# Changing an antibody Fv against a Rieske ferredoxin

The target, a Rieske family ferredoxin from Pseudomonadota: MTDWIDVCEFDAIDDEDVRRFDHADKTYAIYRYEDKVYATDGLCTHEKIHLGDGLVMEHVIECPKHNGRFDIRDGRALGAPVCVNLRTWPARVHEGRVQLQPEES

The starting Fv, heavy and light chains: VH: EVQLVESGGGLVQPGGSLRLSCAASGFLFGYIKMHWVRQAPGQGLEWVAYIRPGKGRTSYADSVKGRFTISADTSKNTAYLQMNSLRAEDTAVYYCAREISRSHVSGSPDAFDYWGQGTLVTVSS VL: DIQMTQSPSSLSASVGDRVTITCRASQSISLAVAWYQQKPGKAPKLLIYSTSRLQSGVPSRFSGSRSGTDFTLTISSLQPEDFATYYCQQRNYSAEIYTFGQGTKVEIK

In silico complex, binder last:
């Protein structure tokens, strides 16, 4: 069982924005849309570039290289050039804080 | 390799208008927040505004709200600052700056790693 | 609004001295402050981000730290090229604005 770990204040992530979060030698991308947050592996599955510099459009993250798109809710690749889904991780807003259940070490 | 070049500064009368440009190169312009920061002669730095070019999301310092508009043209890799209703206290060197890439920094960096050389705006009659 | 108050506003020091500059936030704020160096007629240069992380290419004699609402830039052994004005900067997340301290001028004694 993995406990919830603290990431940042909710307001530290702008609406329709993304942040890099590193924990226990793994990197994540943490997304915000409206009052909810989501988390995926940090690296795009196409070129292994970090999604932290990507663009969030509602529930879609666009990778900054080659413009690959994924759904932030389930990690689904939304078409070429990306074809491999992102792994997702539980994320929530609790008492004004963004929290993550990361990969177990 | 990252370069930011400001232009459009000059002498303008109070109440006048001026548009500044910041031509960017060496990075993915649409994905990184761009900022304007000004410095009045002999004074400190004052943050003015930001834009995230791909999203069009903007924010302004209280001192310029309603008078200044930041914008961007991603096809030209250029950010702009439209300055209206200029006042003597707007006299400053205006820098454009890039926010540090979030792909290389965990957490909340919120800092400016590349700056242009600035363009002087003088508001005087 | 969150204000950042730097002290001192100026100081005189000799090459080799340890220099400490403090930036105090007016209230408890985010966990990150940046520090910049600016020489006359030049754009600012980023030294420290995220309170204590050294920007690439910046000498290790520069360091940053935090105690409560006090943030400190330290130059462990001042060099001739370090005579400049230094600014702290933070982001106010709730207002979505950025704020600089008023600056600290470091002059040769």
């Amino acid at each position: 069982m993995t406990d919830w770990i603290d990431v940042c204040e909710f307001d530290a992530i702008d609406d329709e924005d993304v942040r890099r979060f590193d924990h226990a030698d793994k990197t994540y991308a943490i997304y915000r849309y409206e009052d909810k947050v989501y988390a995926t592996d940090g690296l795009c599955t196409h070129e292994k570039i970090h999604l932290g510099d990507g663009l969030v459009m509602e529930h879609v993250i666009e990778c900054p290289k080659h413009n690959g798109r994924f759904d932030i809710r389930d990690g689904r690749a939304l078409g070429a050039p990306v074809c491999v889904n992102l792994r997702t991780w539980p994320a929530r807003v609790h008492e004004g804080r963004v929290q993550l259940q990361p990969e177990e070490s | 390799e990252v370069q930011l070049v400001e232009s459009g500064g000059g002498l303008v009368q109070p109440g006048g208008s001026l548009r500044l440009s910041c031509a960017a190169s060496g990075f993915l312009f649409g994905y990184i927040k761009m900022h304007w920061v000004r410095q009045a002669p002999g004074q400190g730095l004052e943050w003015v505004a930001y834009i995230r070019p791909g999203k069009g999301r903007t924010s302004y310092a209280d001192s310029v709200k309603g008078r200044f508009t930041i914008s961007a043209d991603t096809s030209k890799n250029t950010a702009y600052l439209q300055m209206n209703s200029l006042r003597a206290e707007d006299t400053a060197v205006y820098y454009c700056a890039r926010e540090i890439s979030r792909s290389h920094v965990s957490g909340s960096p919120d800092a400016f790693d590349y700056w242009g050389q600035g363009t002087l705006v003088t508001v005087s009659s | 609004d969150i204000q950042m108050t730097q002290s001192p506003s100026s100081l005189s020091a000799s090459v080799g001295d340890r220099v400490t500059i403090t930036c105090r936030a007016s209230q408890s704020i985010s966990l990150a402050v940046a520090w910049y160096q600016q020489k006359p007629g030049k754009a600012p240069k980023l030294l420290i981000y995220s309170t204590s992380r050294l920007q690439s290419g910046v000498p290790s004699r520069f360091s940053g730290s935090r105690s409560g609402t006090d943030f400190t830039l330290t130059i462990s052994s001042l060099q001739p090229e370090d005579f400049a004005t230094y600014y702290c900067q933070q982001r106010n997340y709730s207002a979505e604005i950025y704020t600089f301290g008023q600056g600290t001028k470091v002059e040769i004694k």

The target site is largely acidic, with D14, D15, E16, D17 and D53 alongside basic R19 and R20 and a nonpolar patch around L55 and P64. Numbering is sequential along each chain. All structures and binding outcomes here are computed, with no measurements behind them. Each mutant is compared with the reference, the best design so far, beginning with the starting Fv.

## Heavy S101H/R102Y

Does heavy S101H/R102Y reduce predicted binding?

Result: Yes, sharply. In CDR-H3, heavy R102 makes a salt bridge with target D17 and hydrogen bonds to the V18 backbone and D53. Tyrosine loses these and only grazes target R20. Heavy H101 keeps serine's hydrogen bond to target D53, so position 102 is the likelier cause.

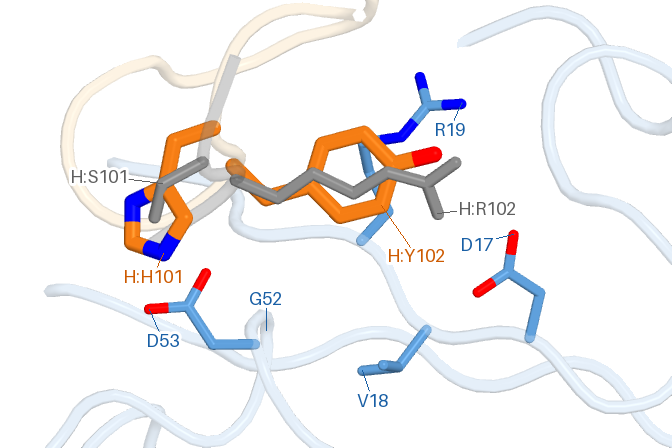
Heavy S101H/R102Y near target D17, V18 and D53, with old side chains gray, new ones orange and target residues blue. These views use one predicted model apiece and draw its polar contacts as dashes; the text counts only contacts that most of the models share.

## Heavy R57N/R102W/S108D

Is predicted binding diminished in the heavy R57N/R102W/S108D mutant?

Result: Yes, greatly, and no reliable pose emerges. The changes remove arginines that bond to target D17 and the D15 backbone, and replace a serine bonded to target R19. Losing positive charge while adding negative plausibly suits this acidic site poorly.

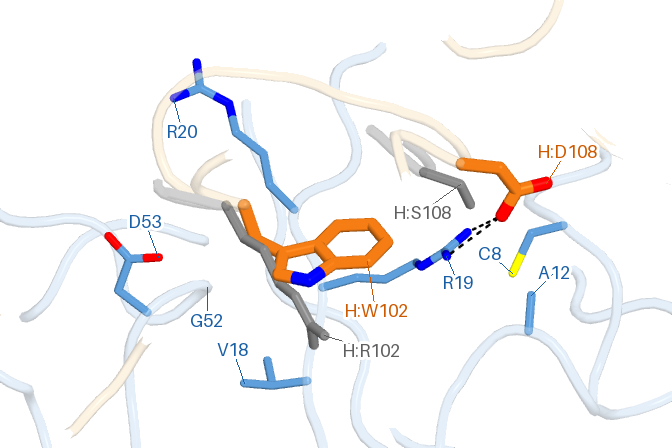
Heavy R102W/S108D near target V18, R19, R20 and D53.

## Heavy G30T/D110N

Does heavy G30T/D110N gain or lose predicted affinity?

Result: Neither, so the reference stays. Heavy position 30, in CDR-H1, only brushes target L55 either way. Heavy N110 gives up aspartate's salt bridge with target R19, which therefore seems dispensable.

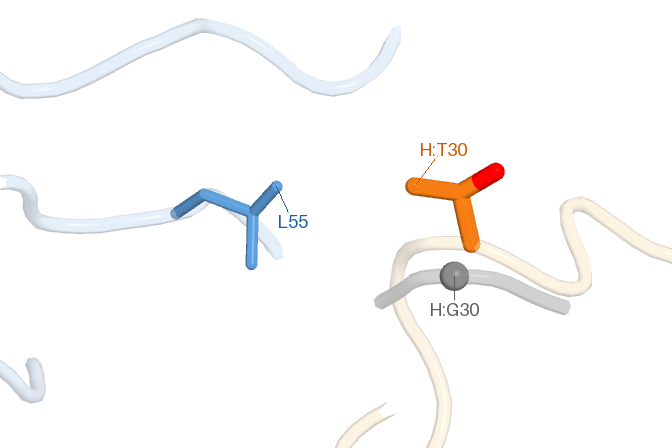
Heavy G30T beside target L55.

## Heavy K55T/G107S

Does heavy K55T/G107S reduce predicted binding?

Result: Yes, it reduces it. In CDR-H2, heavy T55 still rests against target L55 but lacks lysine's salt bridge with E16 and hydrogen bond to the V56 backbone. In CDR-H3, heavy S107 loses glycine's backbone bonds to target R19 and R20. Either loss could matter.

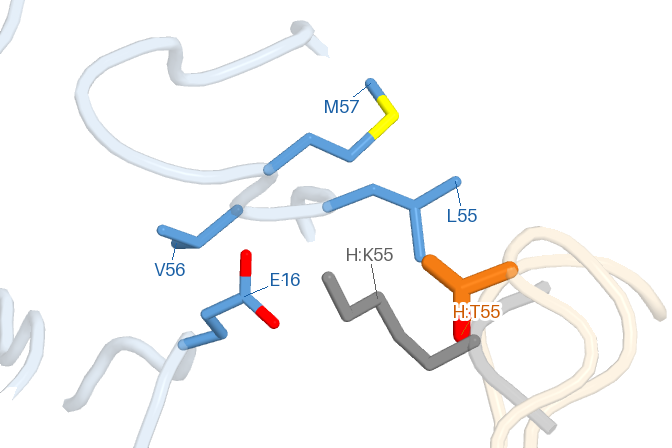
Heavy K55T near target E16, L55 and V56.

## Heavy G30A/R102V

Is predicted binding diminished in the heavy G30A/R102V mutant?

Result: Yes, diminished. Heavy A30 hardly meets the target. Heavy V102 packs against target R20, G52 and D53 and keeps its backbone bond to D53, but its nonpolar side chain cannot bond to D17 or V18, probably explaining the loss.

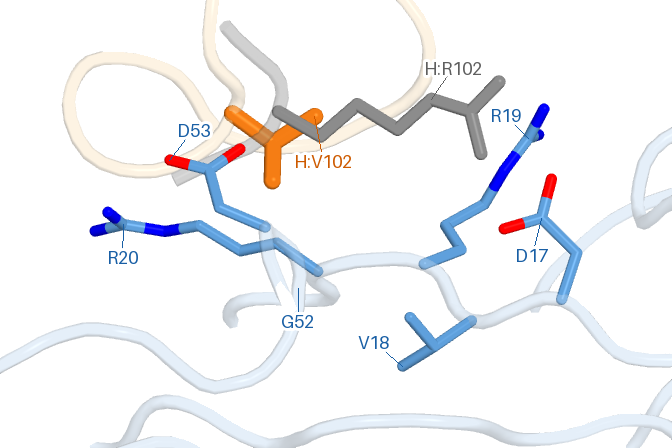
Heavy R102V near target D17, V18, R20, G52 and D53.

## Heavy Y31F/S101P/S103G

Does heavy Y31F/S101P/S103G gain or lose predicted affinity?

Result: It gains affinity and becomes the reference. In CDR-H1, heavy F31 stays against target G54 and L55 but sheds tyrosine's hydrogen bonds to E62 and N67. Heavy P101 and G103 lose their serine side-chain bonds to target D53, while G103 keeps backbone bonds to R20 and D53.

Elsewhere, heavy R102 gains a salt bridge with target D14, and heavy S106 packs against F21. Proline and glycine may favor a better-fitting CDR-H3 shape, though no single change can be credited.

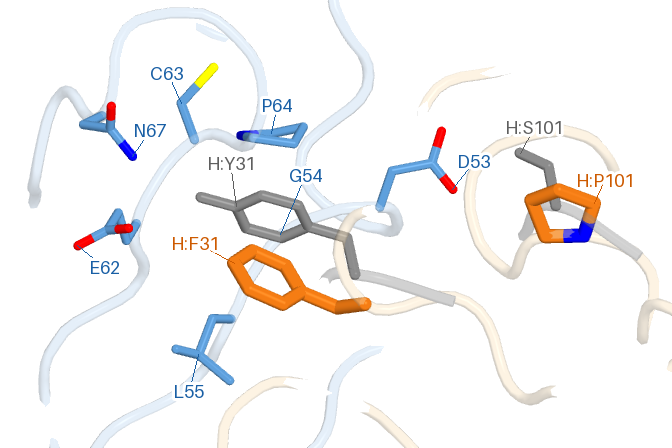
Heavy Y31F/S101P near target D53, G54, L55, E62 and N67.

## Heavy K55N and light R91K

Does heavy K55N with light R91K reduce predicted binding?

Result: No, it increases it, and both changes carry forward. Heavy N55 trades a salt bridge with target E16 for hydrogen bonds to the E16 and V56 backbones, and packs against L55. Asparagine's amide may suit this backbone better than lysine or threonine does. In CDR-L3, light K91 preserves the salt bridge with target D14. Heavy L28, F31 and R52 also gain packing, so the benefit may be shared.

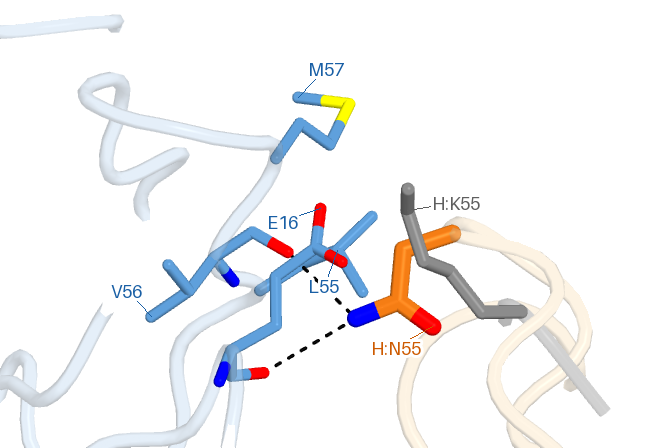
Heavy K55N near target E16, L55, V56 and M57.

## Heavy F31D/G103N

Is predicted binding diminished in the heavy F31D/G103N mutant?

Result: Yes, severely. Heavy F31 now covers target G54, L55, E62, C63 and P64. Aspartate abandons that patch and sits near the like-charged target D17, probably a double penalty. Heavy N103 packs against target H50 and D53, but its backbone bonds to R20 instead of D53.

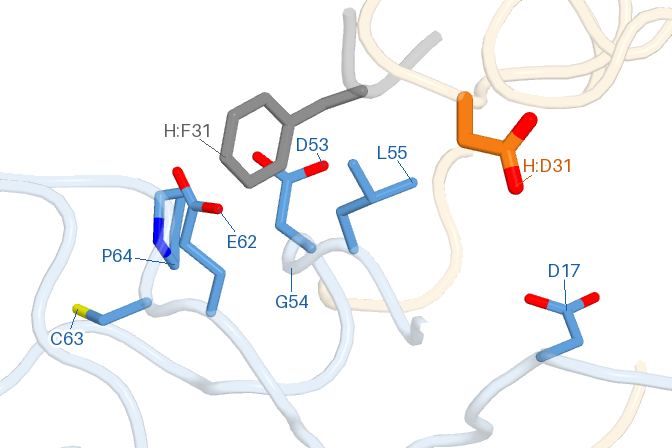
Heavy F31D near target D17, L55, E62 and P64.

## Heavy F31D/R57D/S108N

Does heavy F31D/R57D/S108N gain or lose predicted affinity?

Result: It loses heavily, with no dependable pose. Besides removing the heavy F31 ring, it reverses the charge of heavy R57, which in the reference pairs with target D15 and E16. Repulsion is a likely contributor. Heavy S108 has little contact to lose.

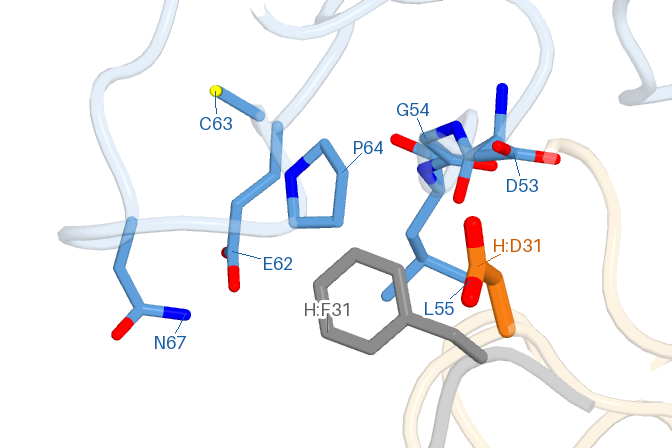
Heavy F31D, laid onto the reference's pose, near target G54, L55, E62 and P64.

## Heavy N55M/R57Y

Does heavy N55M/R57Y reduce predicted binding?

Result: Yes, drastically, and the pose is uncertain. Methionine cannot reproduce heavy N55's bonds to the target backbone, and tyrosine cannot form heavy R57's salt bridges. This stretch of the target appears to need polar partners more than bulk.

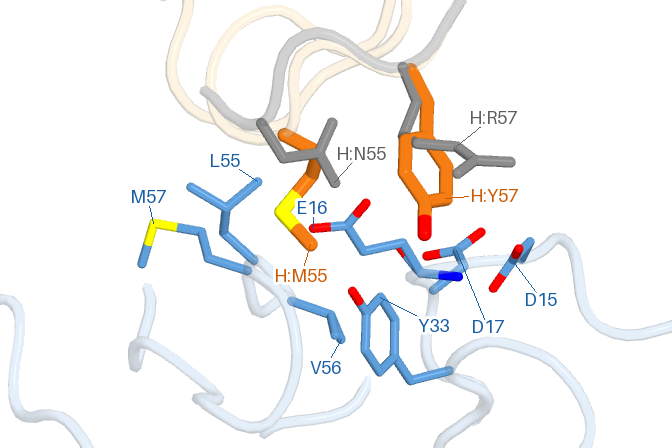
Heavy N55M/R57Y, laid onto the reference's pose, near target D15, E16, L55 and V56.

## Heavy R57K/G107I

Is predicted binding diminished in the heavy R57K/G107I mutant?

Result: No, it is about the same, and the reference stays. Heavy K57 still lies against target D15 and E16 and keeps the D15 salt bridge, suggesting that either basic residue serves. Heavy I107 makes no lasting contact, but glycine only skims target R19 and R20 in this reference.

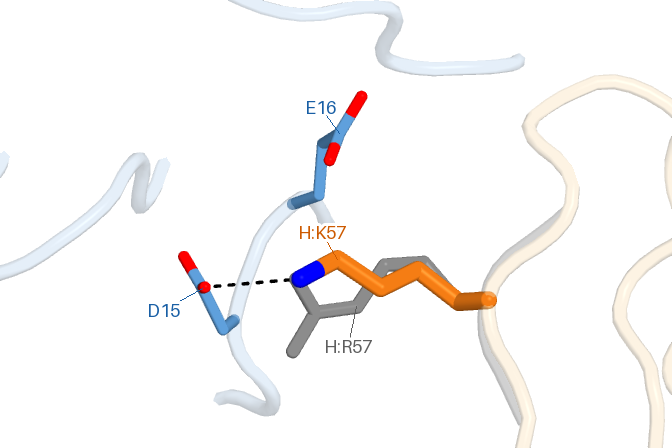
Heavy R57K beside target D15 and E16.

## Heavy R57N/R102L

Does heavy R57N/R102L gain or lose predicted affinity?

Result: It loses a great deal, and no convincing pose is found. Neither replacement can form the arginines' salt bridges with target D15, E16 and D17, and leucine has no side-chain donor for the V18 and G52 backbones. Their separate costs are unknown.

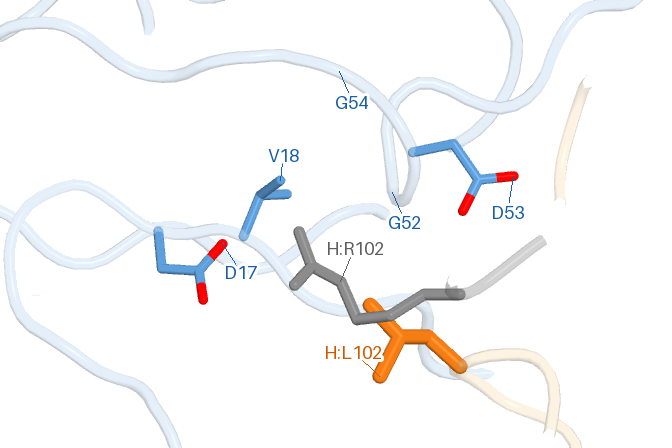
Heavy R102L near target D17, V18 and G52.

## Heavy F31Y/R57D/R102Q

Does heavy F31Y/R57D/R102Q reduce predicted binding?

Result: Yes, by a wide margin, again without a trustworthy pose. Tyrosine at heavy 31 is compatible with the starting pose, so suspicion falls on the others. Heavy D57 puts an acid where target D15 and E16 meet a base, and heavy Q102 removes the charge facing D17.

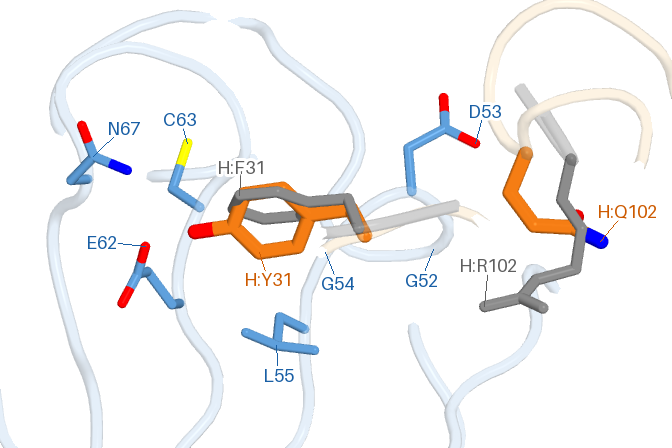
Heavy F31Y/R102Q, laid onto the reference's pose, near target G52, D53, L55 and E62.

## Heavy R102H/H104T

Is predicted binding diminished in the heavy R102H/H104T mutant?

Result: No, it is enhanced, making this the new reference. Heavy H102 hydrogen bonds to target D17 and the V18 backbone, while heavy K33 takes over the D17 salt bridge. Heavy G103 adds a backbone bond to target G52. Position 102 thus seems to need well-placed hydrogen bonds more than arginine itself. Heavy T104 lightly touches target R20 and D53, where histidine has no steady contact, and may also contribute.

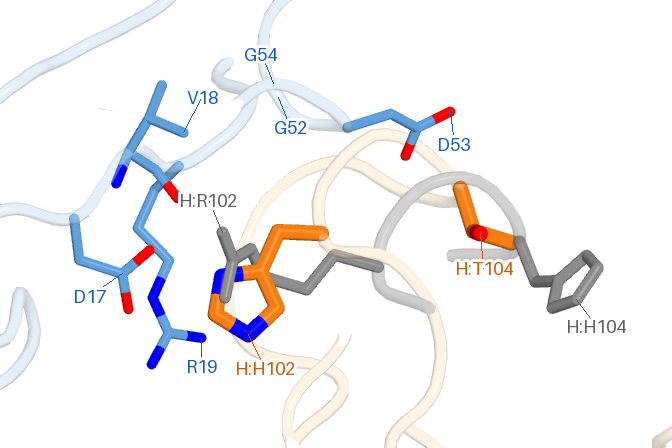
Heavy R102H/H104T near target D17, V18, G52 and D53.

## Heavy S106G/G107D and light E96R

Does heavy S106G/G107D with light E96R gain or lose predicted affinity?

Result: Neither, and the changes are not kept. In CDR-L3, light R96 turns a like-charge encounter with target D14 into a salt bridge, but approaches the positive target R32. Heavy G106 and D107 lose contact with target R20, F21 and D22, and heavy K33 lets go of D17. Gains and losses may cancel.

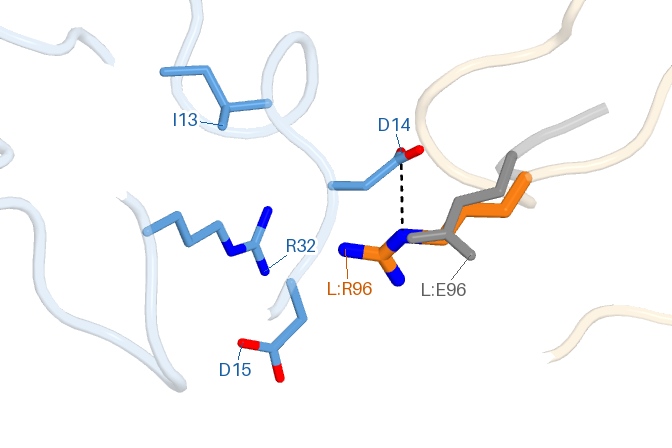
Light E96R near target D14 and R32.

## The final design

The best design carries heavy Y31F/K55N/S101P/R102H/S103G/H104T and light R91K. It is predicted to bind far better than the start, with a confidently modelled interface.

Its sequence: VH: EVQLVESGGGLVQPGGSLRLSCAASGFLFGFIKMHWVRQAPGQGLEWVAYIRPGNGRTSYADSVKGRFTISADTSKNTAYLQMNSLRAEDTAVYYCAREIPHGTVSGSPDAFDYWGQGTLVTVSS VL: DIQMTQSPSSLSASVGDRVTITCRASQSISLAVAWYQQKPGKAPKLLIYSTSRLQSGVPSRFSGSRSGTDFTLTISSLQPEDFATYYCQQKNYSAEIYTFGQGTKVEIK

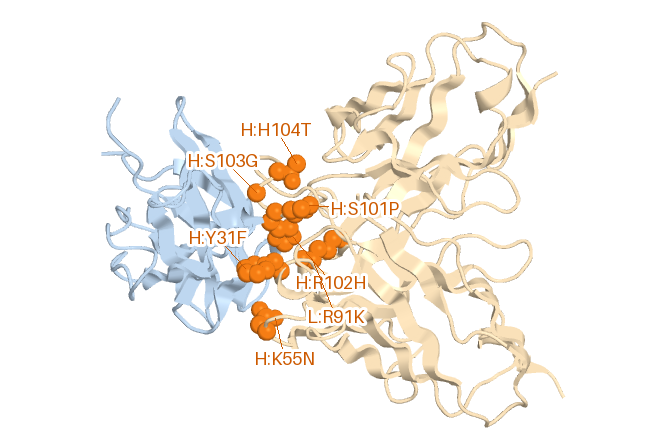
The final complex, with the target pale blue, the binder pale orange and side chains that differ from the start as orange spheres.

## What does this target want from a binder?

The predictions favor positive charge facing target D14 through E16 and at D17, supplied by heavy K33, R52 and R57 and light K91. Lysine also serves at heavy 57. They favor an aromatic ring at heavy 31 over target L55 and P64, asparagine at heavy 55 for the E16 and V56 backbones, and histidine or arginine at heavy 102 for D17 and V18. Heavy P101 and G103 accompany a favored CDR-H3 that grips the target through its backbone.

They disfavor aspartate at heavy 31, loss of the positive charge at heavy 57, and residues at heavy 102 that abandon D17 and V18, although each of these is seen only alongside other changes.